# A minibinder against a Parcubacteria glutaredoxin domain

The binder covered a surface of a glutaredoxin domain-containing protein from the Parcubacteria group that included a cysteine-bearing loop, an exposed tryptophan, a glycine-rich stretch and a patch of acidic side chains. The binder had 74 residues and met this surface with two helices and the loop between them.

Target: MQDLIFFYGEGCSYCVDMEEKIDTLIKEGFNISKLEVWNNMKNDAFLEKLDNGEEICGGVPFLINNKSGKRICGEATLDELRSWAKGE

Starting binder: SRQLREAKLALAKEYRQKAIEALNQMPGSVHSADPIREMYRIQEEGLDTASIEELREQFEEVLEDLREEVRRQQ

Predicted complex (target, then binder):
Amino acid sequence: MQDLIFFYGEGCSYCVDMEEKIDTLIKEGFNISKLEVWNNMKNDAFLEKLDNGEEICGGVPFLINNKSGKRICGEATLDELRSWAKGE
Amino acid sequence: SRQLREAKLALAKEYRQKAIEALNQMPGSVHSADPIREMYRIQEEGLDTASIEELREQFEEVLEDLREEVRRQQ
């Protein structure tokens, strides 16, 4: 079961910067799923569900740690992403 | 038919790309999912029931509303 999810849209400028940081965490050993939502309606429905009907973020990039419940909406620093991935 | 369905899907993709370009001009750190979701709704509802020209008109309306919002944010 995947605990760490990074939702992104293909072509989203803020998501490009975020993906570079996420790839760094993946290289460090974190198991993070990247789910594209702008061309995948199933992934978009999943985003909307986890975003509680758009109440939390309303868009991308959106990150959730399903084990801890921690979420990030929009851009974050690498240190913030590490804390999110660890559940801290 | 298949060719008409493929043409409608290609048109929808074209307009999603235009919407993405407009979204990238918005300030902030989050790109709203609403314009993309609306374009998907138009695509899905219109694949069997709308002409290419009807789809284009609906996509143009969503895109123009988005571009107007971008202009207001500048």

All structures and binding outcomes here were computational estimates, and none was measured. Each variant was built on and compared with the parent sequence, meaning the best design up to that point. Swaps always refer to binder residues.

## The two helices and their flanking contacts

The first variant combined I20→M and R37→Q. In helix 1, I20 had rested against target G11 and W38, while R37 in helix 2 had lain along target D44, E48 and E54, forming salt bridges with D44 and E54. The takeaway was that predicted binding deteriorated sharply. No reliable pose emerged. Glutamine cannot pair charges with an acidic patch, and methionine is more flexible than isoleucine, so either swap could have contributed.

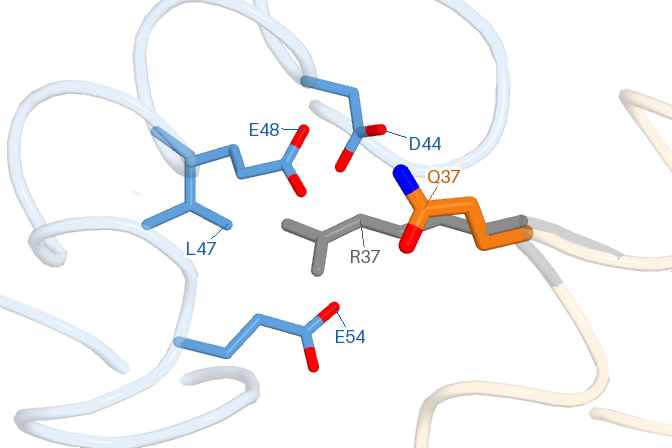
R37→Q is overlaid on the parent's pose near target D44, L47, E48 and E54, with the old side chain gray, the new one orange and target residues blue. Each close-up shows one of several predicted models, with close polar atoms joined by dashes; the text counts only contacts that most of the models share.

Next came R16→M with A33→M. R16 had only grazed target W38 and N39, and A33 had shared a backbone hydrogen bond with target G58. This variant was predicted to be a much weaker binder than the parent sequence, and its placement was uncertain. A long side chain may have crowded the close backbone approach at position 33, though losing the arginine could also have mattered.

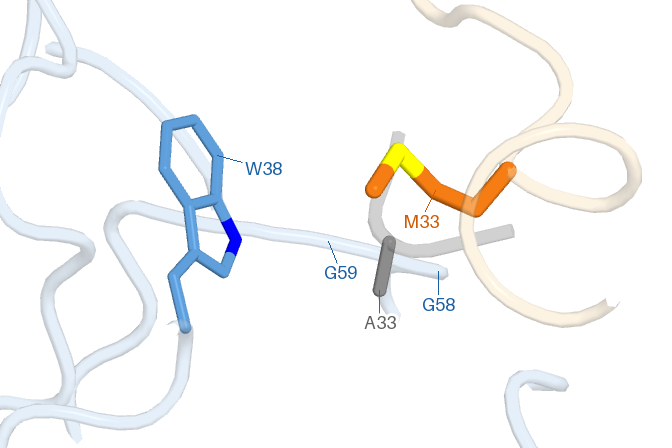
A33→M is overlaid on the parent's pose beside target W38, G58 and G59.

R16→W and M26→F put aromatic rings at the lightly engaged position 16 and in the loop, where the backbone of M26 had hydrogen-bonded to target Y14. One would have expected this variant to bind far more weakly than the parent sequence. It had no dependable pose, and the old contacts did little to explain so large a drop.

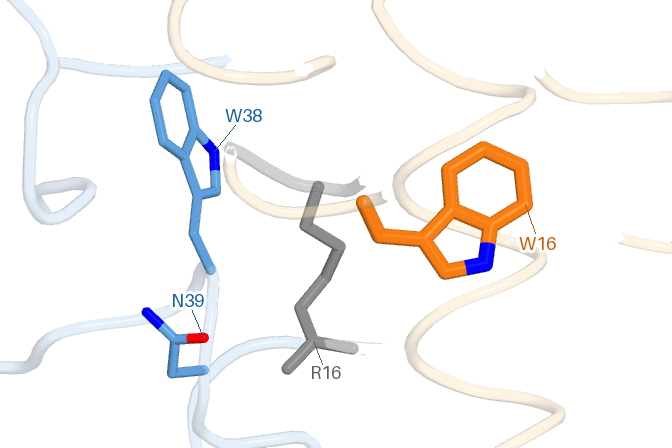
R16→W is overlaid on the parent's pose next to target W38 and N39.

R16→V was paired with N24→F. Whereas R16 had sat at the rim, N24 had hydrogen-bonded to the backbone of target G11 and S13 and to the S13 side chain. In summary, the pair was a large predicted setback. The model could not settle on a bound arrangement. Phenylalanine offers none of the hydrogen bonds of an amide, a plausible cost on top of any from the valine.

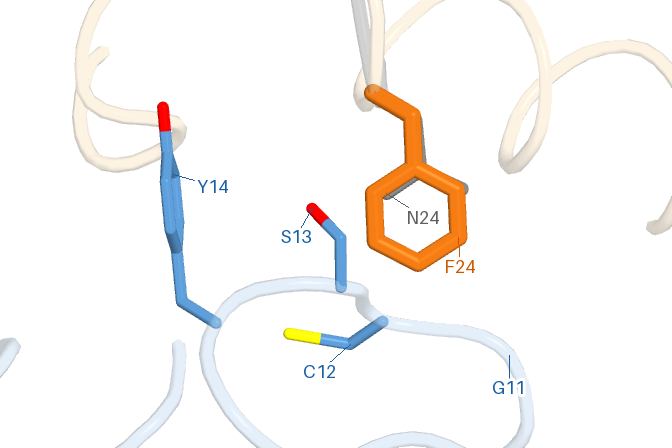
N24→F is overlaid on the parent's pose against target G11, C12, S13 and Y14.

In helix 2, I36→V shortened a side chain that had leaned on target W38, and E44→F replaced one that had touched target M41. Computed binding after these swaps was worse than that of the parent sequence. The pose was too uncertain to read contacts from. Valine may have covered less of the tryptophan, but its effect could not be separated from that of the new ring.

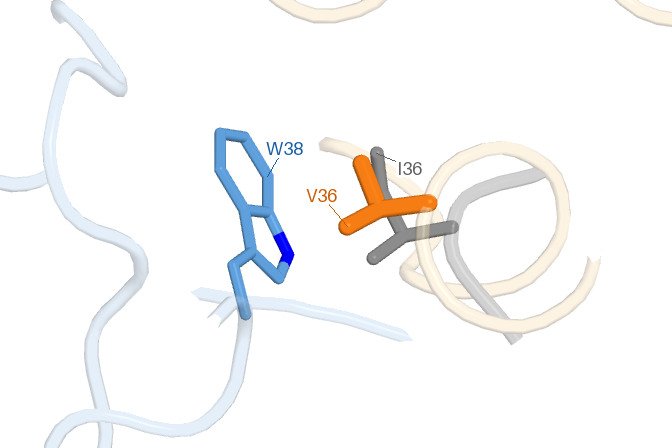
I36→V is shown with target W38.

## The loop and the face opposite the acidic patch

N24→Q lengthened the amide that had bonded to target G11 and S13, while V30→A trimmed a loop residue nestled against target C57, G59 and C73. Here the takeaway was a decline in predicted binding, without a trustworthy pose. An extra methylene could have pushed the amide out of register, and alanine would probably have filled less of the space that valine had occupied.

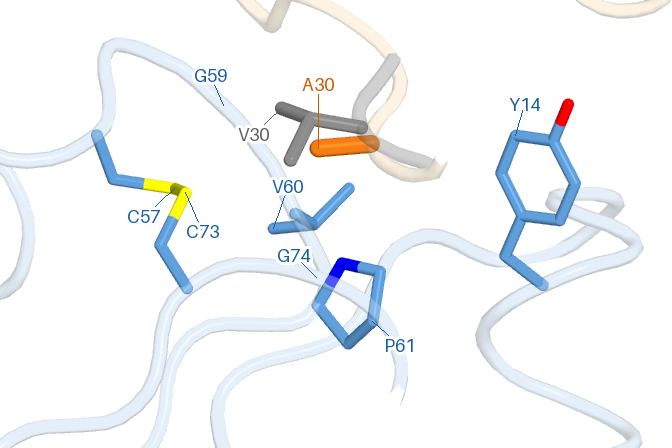
V30→A is shown among target Y14, C57, G59, V60, P61, C73 and G74.

The following variant carried Q25→L and D34→K. Q25 had made no consistent contact with the target, and D34 had placed its negative charge close to target E54. The variant was modelled as a stronger binder than the parent sequence. L25 also made no lasting contact, but K34 lay against E54. Binder R37 gained a salt bridge to target E48 while no longer packing on D44, and binder Y40 stopped packing on target W38. Relief of charge repulsion was the likeliest explanation, although leucine might have helped by stabilizing its helix. Both swaps were carried forward.

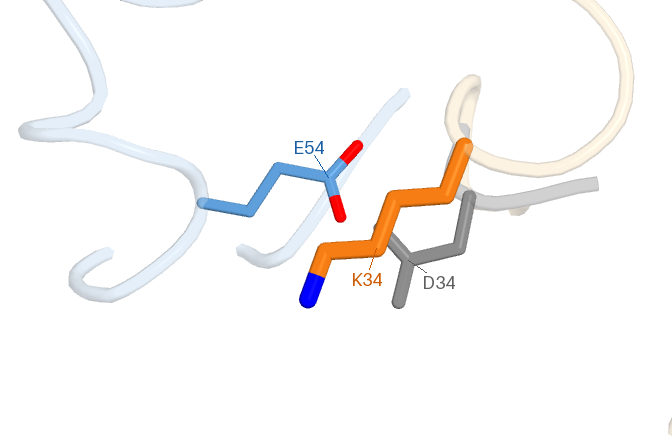
D34→K is shown beside target E54.

N24→S and R37→E altered the hydrogen-bonding partner of target G11 and S13 and the arginine that now bridged target D44 and E48. One would have expected far weaker binding than from the parent sequence. No convincing complex formed in the model. Glutamate presumably faced repulsion from the acidic patch, and serine may have been too short to stand in for asparagine.

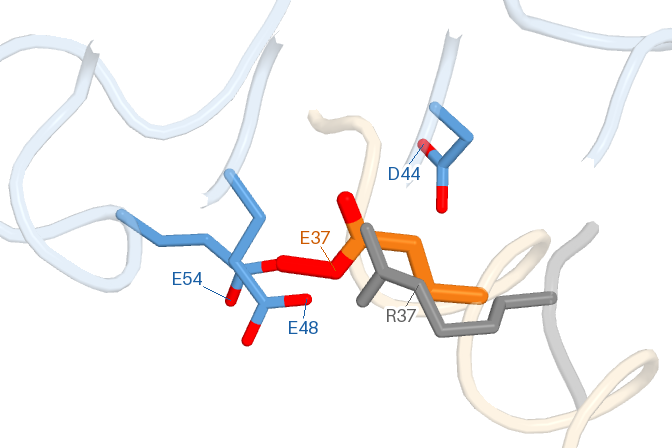
R37→E is shown facing target D44, E48 and E54.

S32→H came with R37→N. The loop serine had hydrogen-bonded to target E54, and the arginine had paired with D44 and E48. The predicted result, in summary, was a severe setback, with the binder's position left unresolved. Asparagine lacks both the reach and the charge of arginine, which probably mattered, though histidine may also have disturbed the loop.

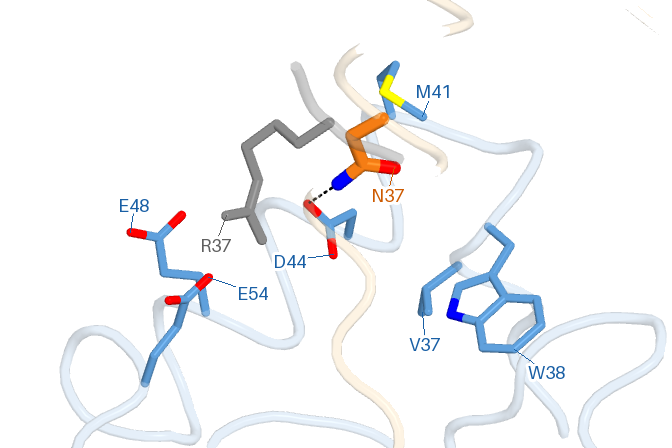
R37→N is shown with target V37, W38, M41, D44, E48 and E54.

## Around target W38 and Y14

L23→H changed a residue that had packed against target W38, and Y40→F removed the hydroxyl from a ring lying on target N39 and M41. Predicted binding after these swaps was far better than that of the parent sequence. H23 still met W38, and F40 spread across target N39, N40, M41 and D44. Binder R37 packed on D44 again, while binder H31 lost contact with W38. Without a hydroxyl to accommodate, the ring may have seated more closely, but neither swap was tested alone. Both entered the parent sequence.

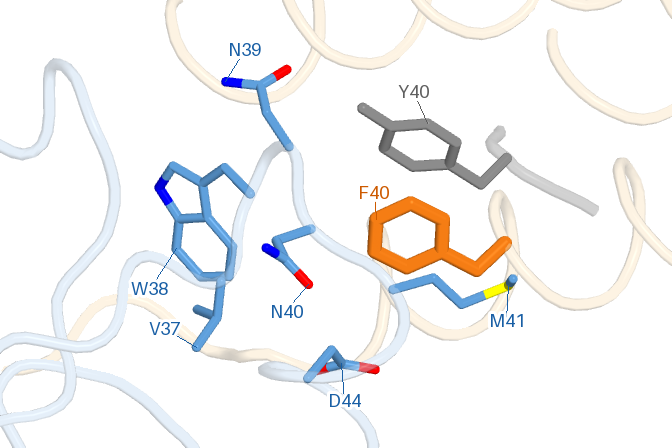
Y40→F is shown against target V37, W38, N39, N40, M41 and D44.

Q17→H was combined with H31→W. Q17 had just brushed target N39, whereas H31 had sat against target C12 and Y14 and made a backbone hydrogen bond with V60. The takeaway was that computed binding deteriorated. H17 made no stable contact. W31 kept the histidine's contacts and added target G11 and W38, but binder N24 lost its hydrogen bonds to G11 and S13. The bulky indole may have displaced the asparagine, trading well-placed polar bonds for extra packing.

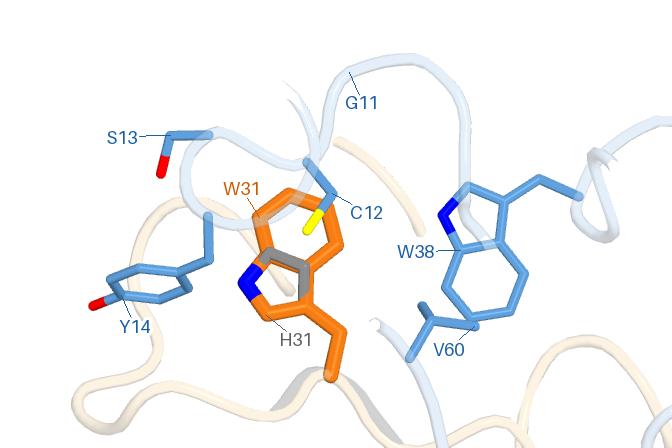
H31→W is shown among target G11, C12, S13, Y14, W38 and V60.

R16→I and P27→K came next. In this parent, R16 had hydrogen-bonded to the backbone of target W38, and P27 had only skimmed target Y14. The variant was predicted to be a much weaker binder than the parent sequence and could not be placed with confidence. Isoleucine cannot supply that side-chain hydrogen bond, and removing proline may have loosened the loop. Every replacement of R16 had fared badly, though always alongside another swap.

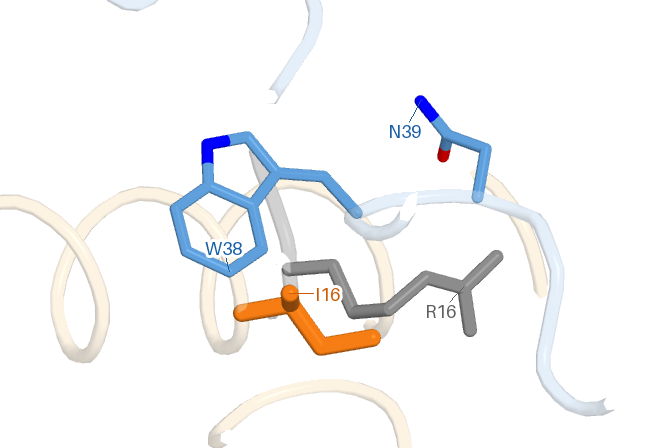
R16→I is overlaid on the parent's pose by target W38 and N39.

S29→M and H31→M both lay in the loop. S29 had touched target E75, and H31 had packed against C12 and Y14 while its backbone bonded to V60. One would have expected this variant to bind more tightly than the parent sequence. M29 covered target G74 as well as E75, and M31 kept the histidine's contacts while reaching W38. Binder H23 stopped packing on W38, and F40 left target N39 and N40. Flexible methionine may have fitted where rigid tryptophan had not, since the N24 hydrogen bonds survived, but M29 could equally have supplied the gain. Both were retained.

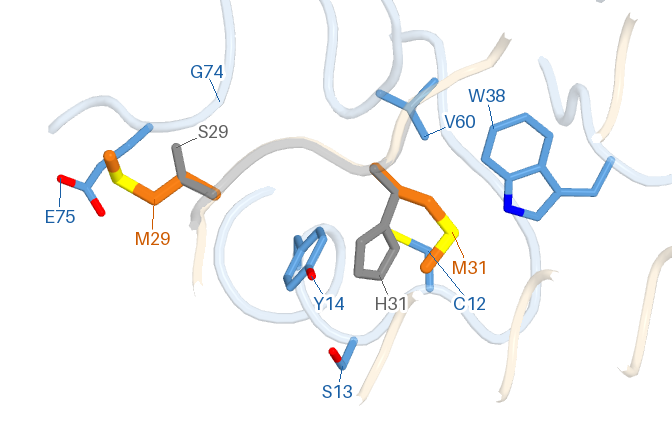
H31→M and S29→M are shown with target C12, S13, Y14, W38, V60, G74 and E75.

## The loop's edges and neighboring helix positions

M29→H was paired with A33→N. M29 had lain over target G74 and E75, and A33 had touched W38 while bonding to the G58 backbone. In summary, these swaps were a major predicted setback. H29 kept the packing and added a hydrogen bond to E75. N33 kept the G58 bond, hydrogen-bonded to target D44 and touched G59, but no longer met W38. Binder F40 regained target N39. The contacts did not readily explain the loss, although burying polar groups may have cost more than the new bonds repaid.

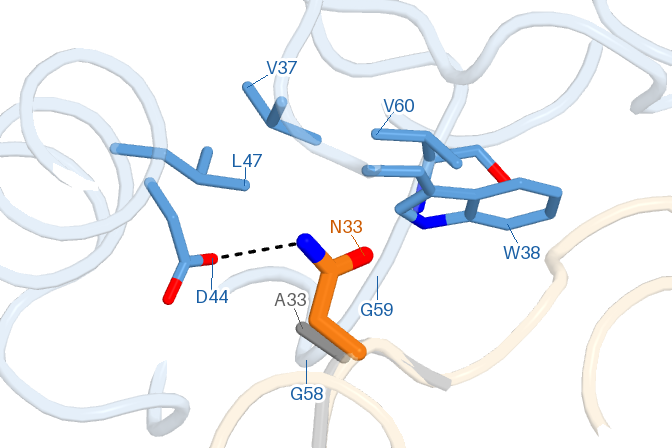
A33→N is shown with target V37, W38, D44, L47, G58, G59 and V60.

H23→L restored the original leucine, and R37→K exchanged one positive side chain for another. The H23 backbone had hydrogen-bonded to target Y14. R37 had packed on target D44 and E48, formed salt bridges with both and with E54, and bonded to the D44 backbone. Modelled binding was far worse than that of the parent sequence.

L23 only grazed target W38. K37 kept the salt bridges but lost the backbone bond and the packing on E48. Elsewhere, binder M29 reached Y14, but R16 and M26 lost their hydrogen bonds to W38 and Y14, and V30 left C57. Charge alone may not have replaced arginine's broad guanidinium group, though the reversion at position 23 could also have been responsible.

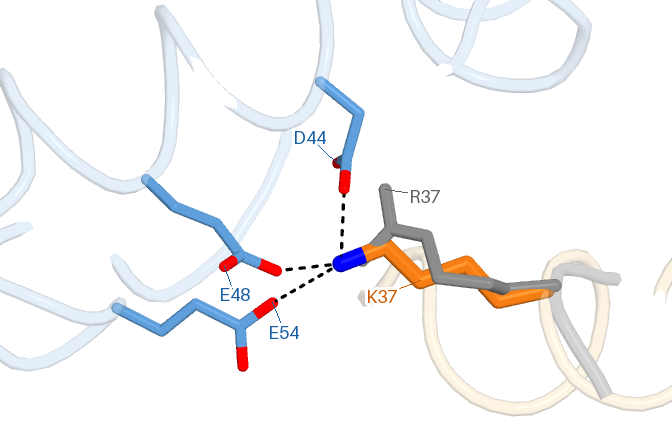
R37→K is shown near target D44, E48 and E54, with the old binder overlaid on the new pose.

M26→F and M29→A changed the residue whose backbone had bonded to target Y14 and the one covering G74 and E75. The takeaway was a steep fall in predicted binding. F26 made only glancing contact with Y14, while A29 touched Y14, G74 and E75. Binder S32 and A33 gained hydrogen bonds to target E54, and V30 shifted from C57 to G58. However, A33 lost its packing on W38, and R16 lost its bond to that residue's backbone. The loop seemed to have settled differently, which either swap could have caused.

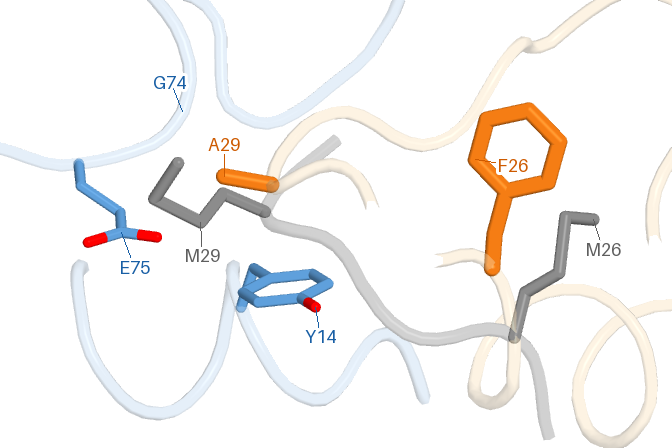
M29→A and M26→F are shown with target Y14, G74 and E75.

## What the predictions favored

The best design carried L23→H, Q25→L, S29→M, H31→M, D34→K and Y40→F. It had a confidently modelled interface and was predicted to bind far better than the starting binder.

Final binder: SRQLREAKLALAKEYRQKAIEAHNLMPGMVMSAKPIREMFRIQEEGLDTASIEELREQFEEVLEDLREEVRRQQ

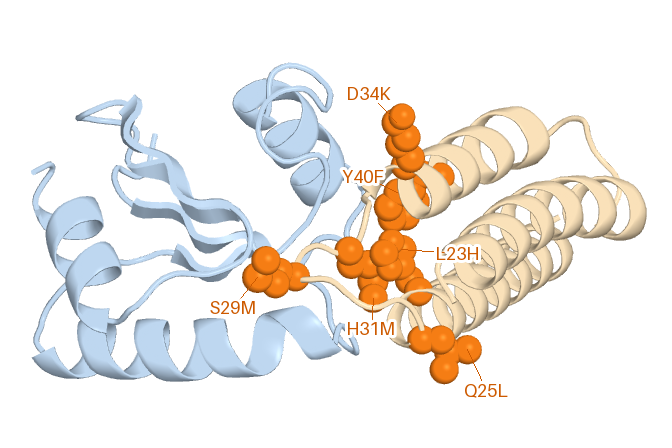
The final complex is shown with the target pale blue, the binder pale orange and the side chains that differ from the start as orange spheres.

Because swaps came in pairs, preferences at single positions remained inferences. The predictions favored nonpolar packing around target W38, supplied by binder I20, M31, A33 and I36, with R16 bonding to the tryptophan's backbone. Facing the target's acidic D44, E48 and E54, they favored positive charge, specifically arginine at binder position 37 and lysine at 34, with F40 lying over target M41 and D44.

On the other side, they favored asparagine at 24 to bond with target G11 and S13, and the binder's H23 and M26, whose backbones met target Y14. Flexible methionines at 29 and 31, valine at 30 and a small residue at 33 suited a close fit, with backbone bonds to target G58 and V60. The predictions disfavored variants that replaced R16, N24 or R37, put bulky rings at 26 or 31, or enlarged A33, even when new contacts appeared.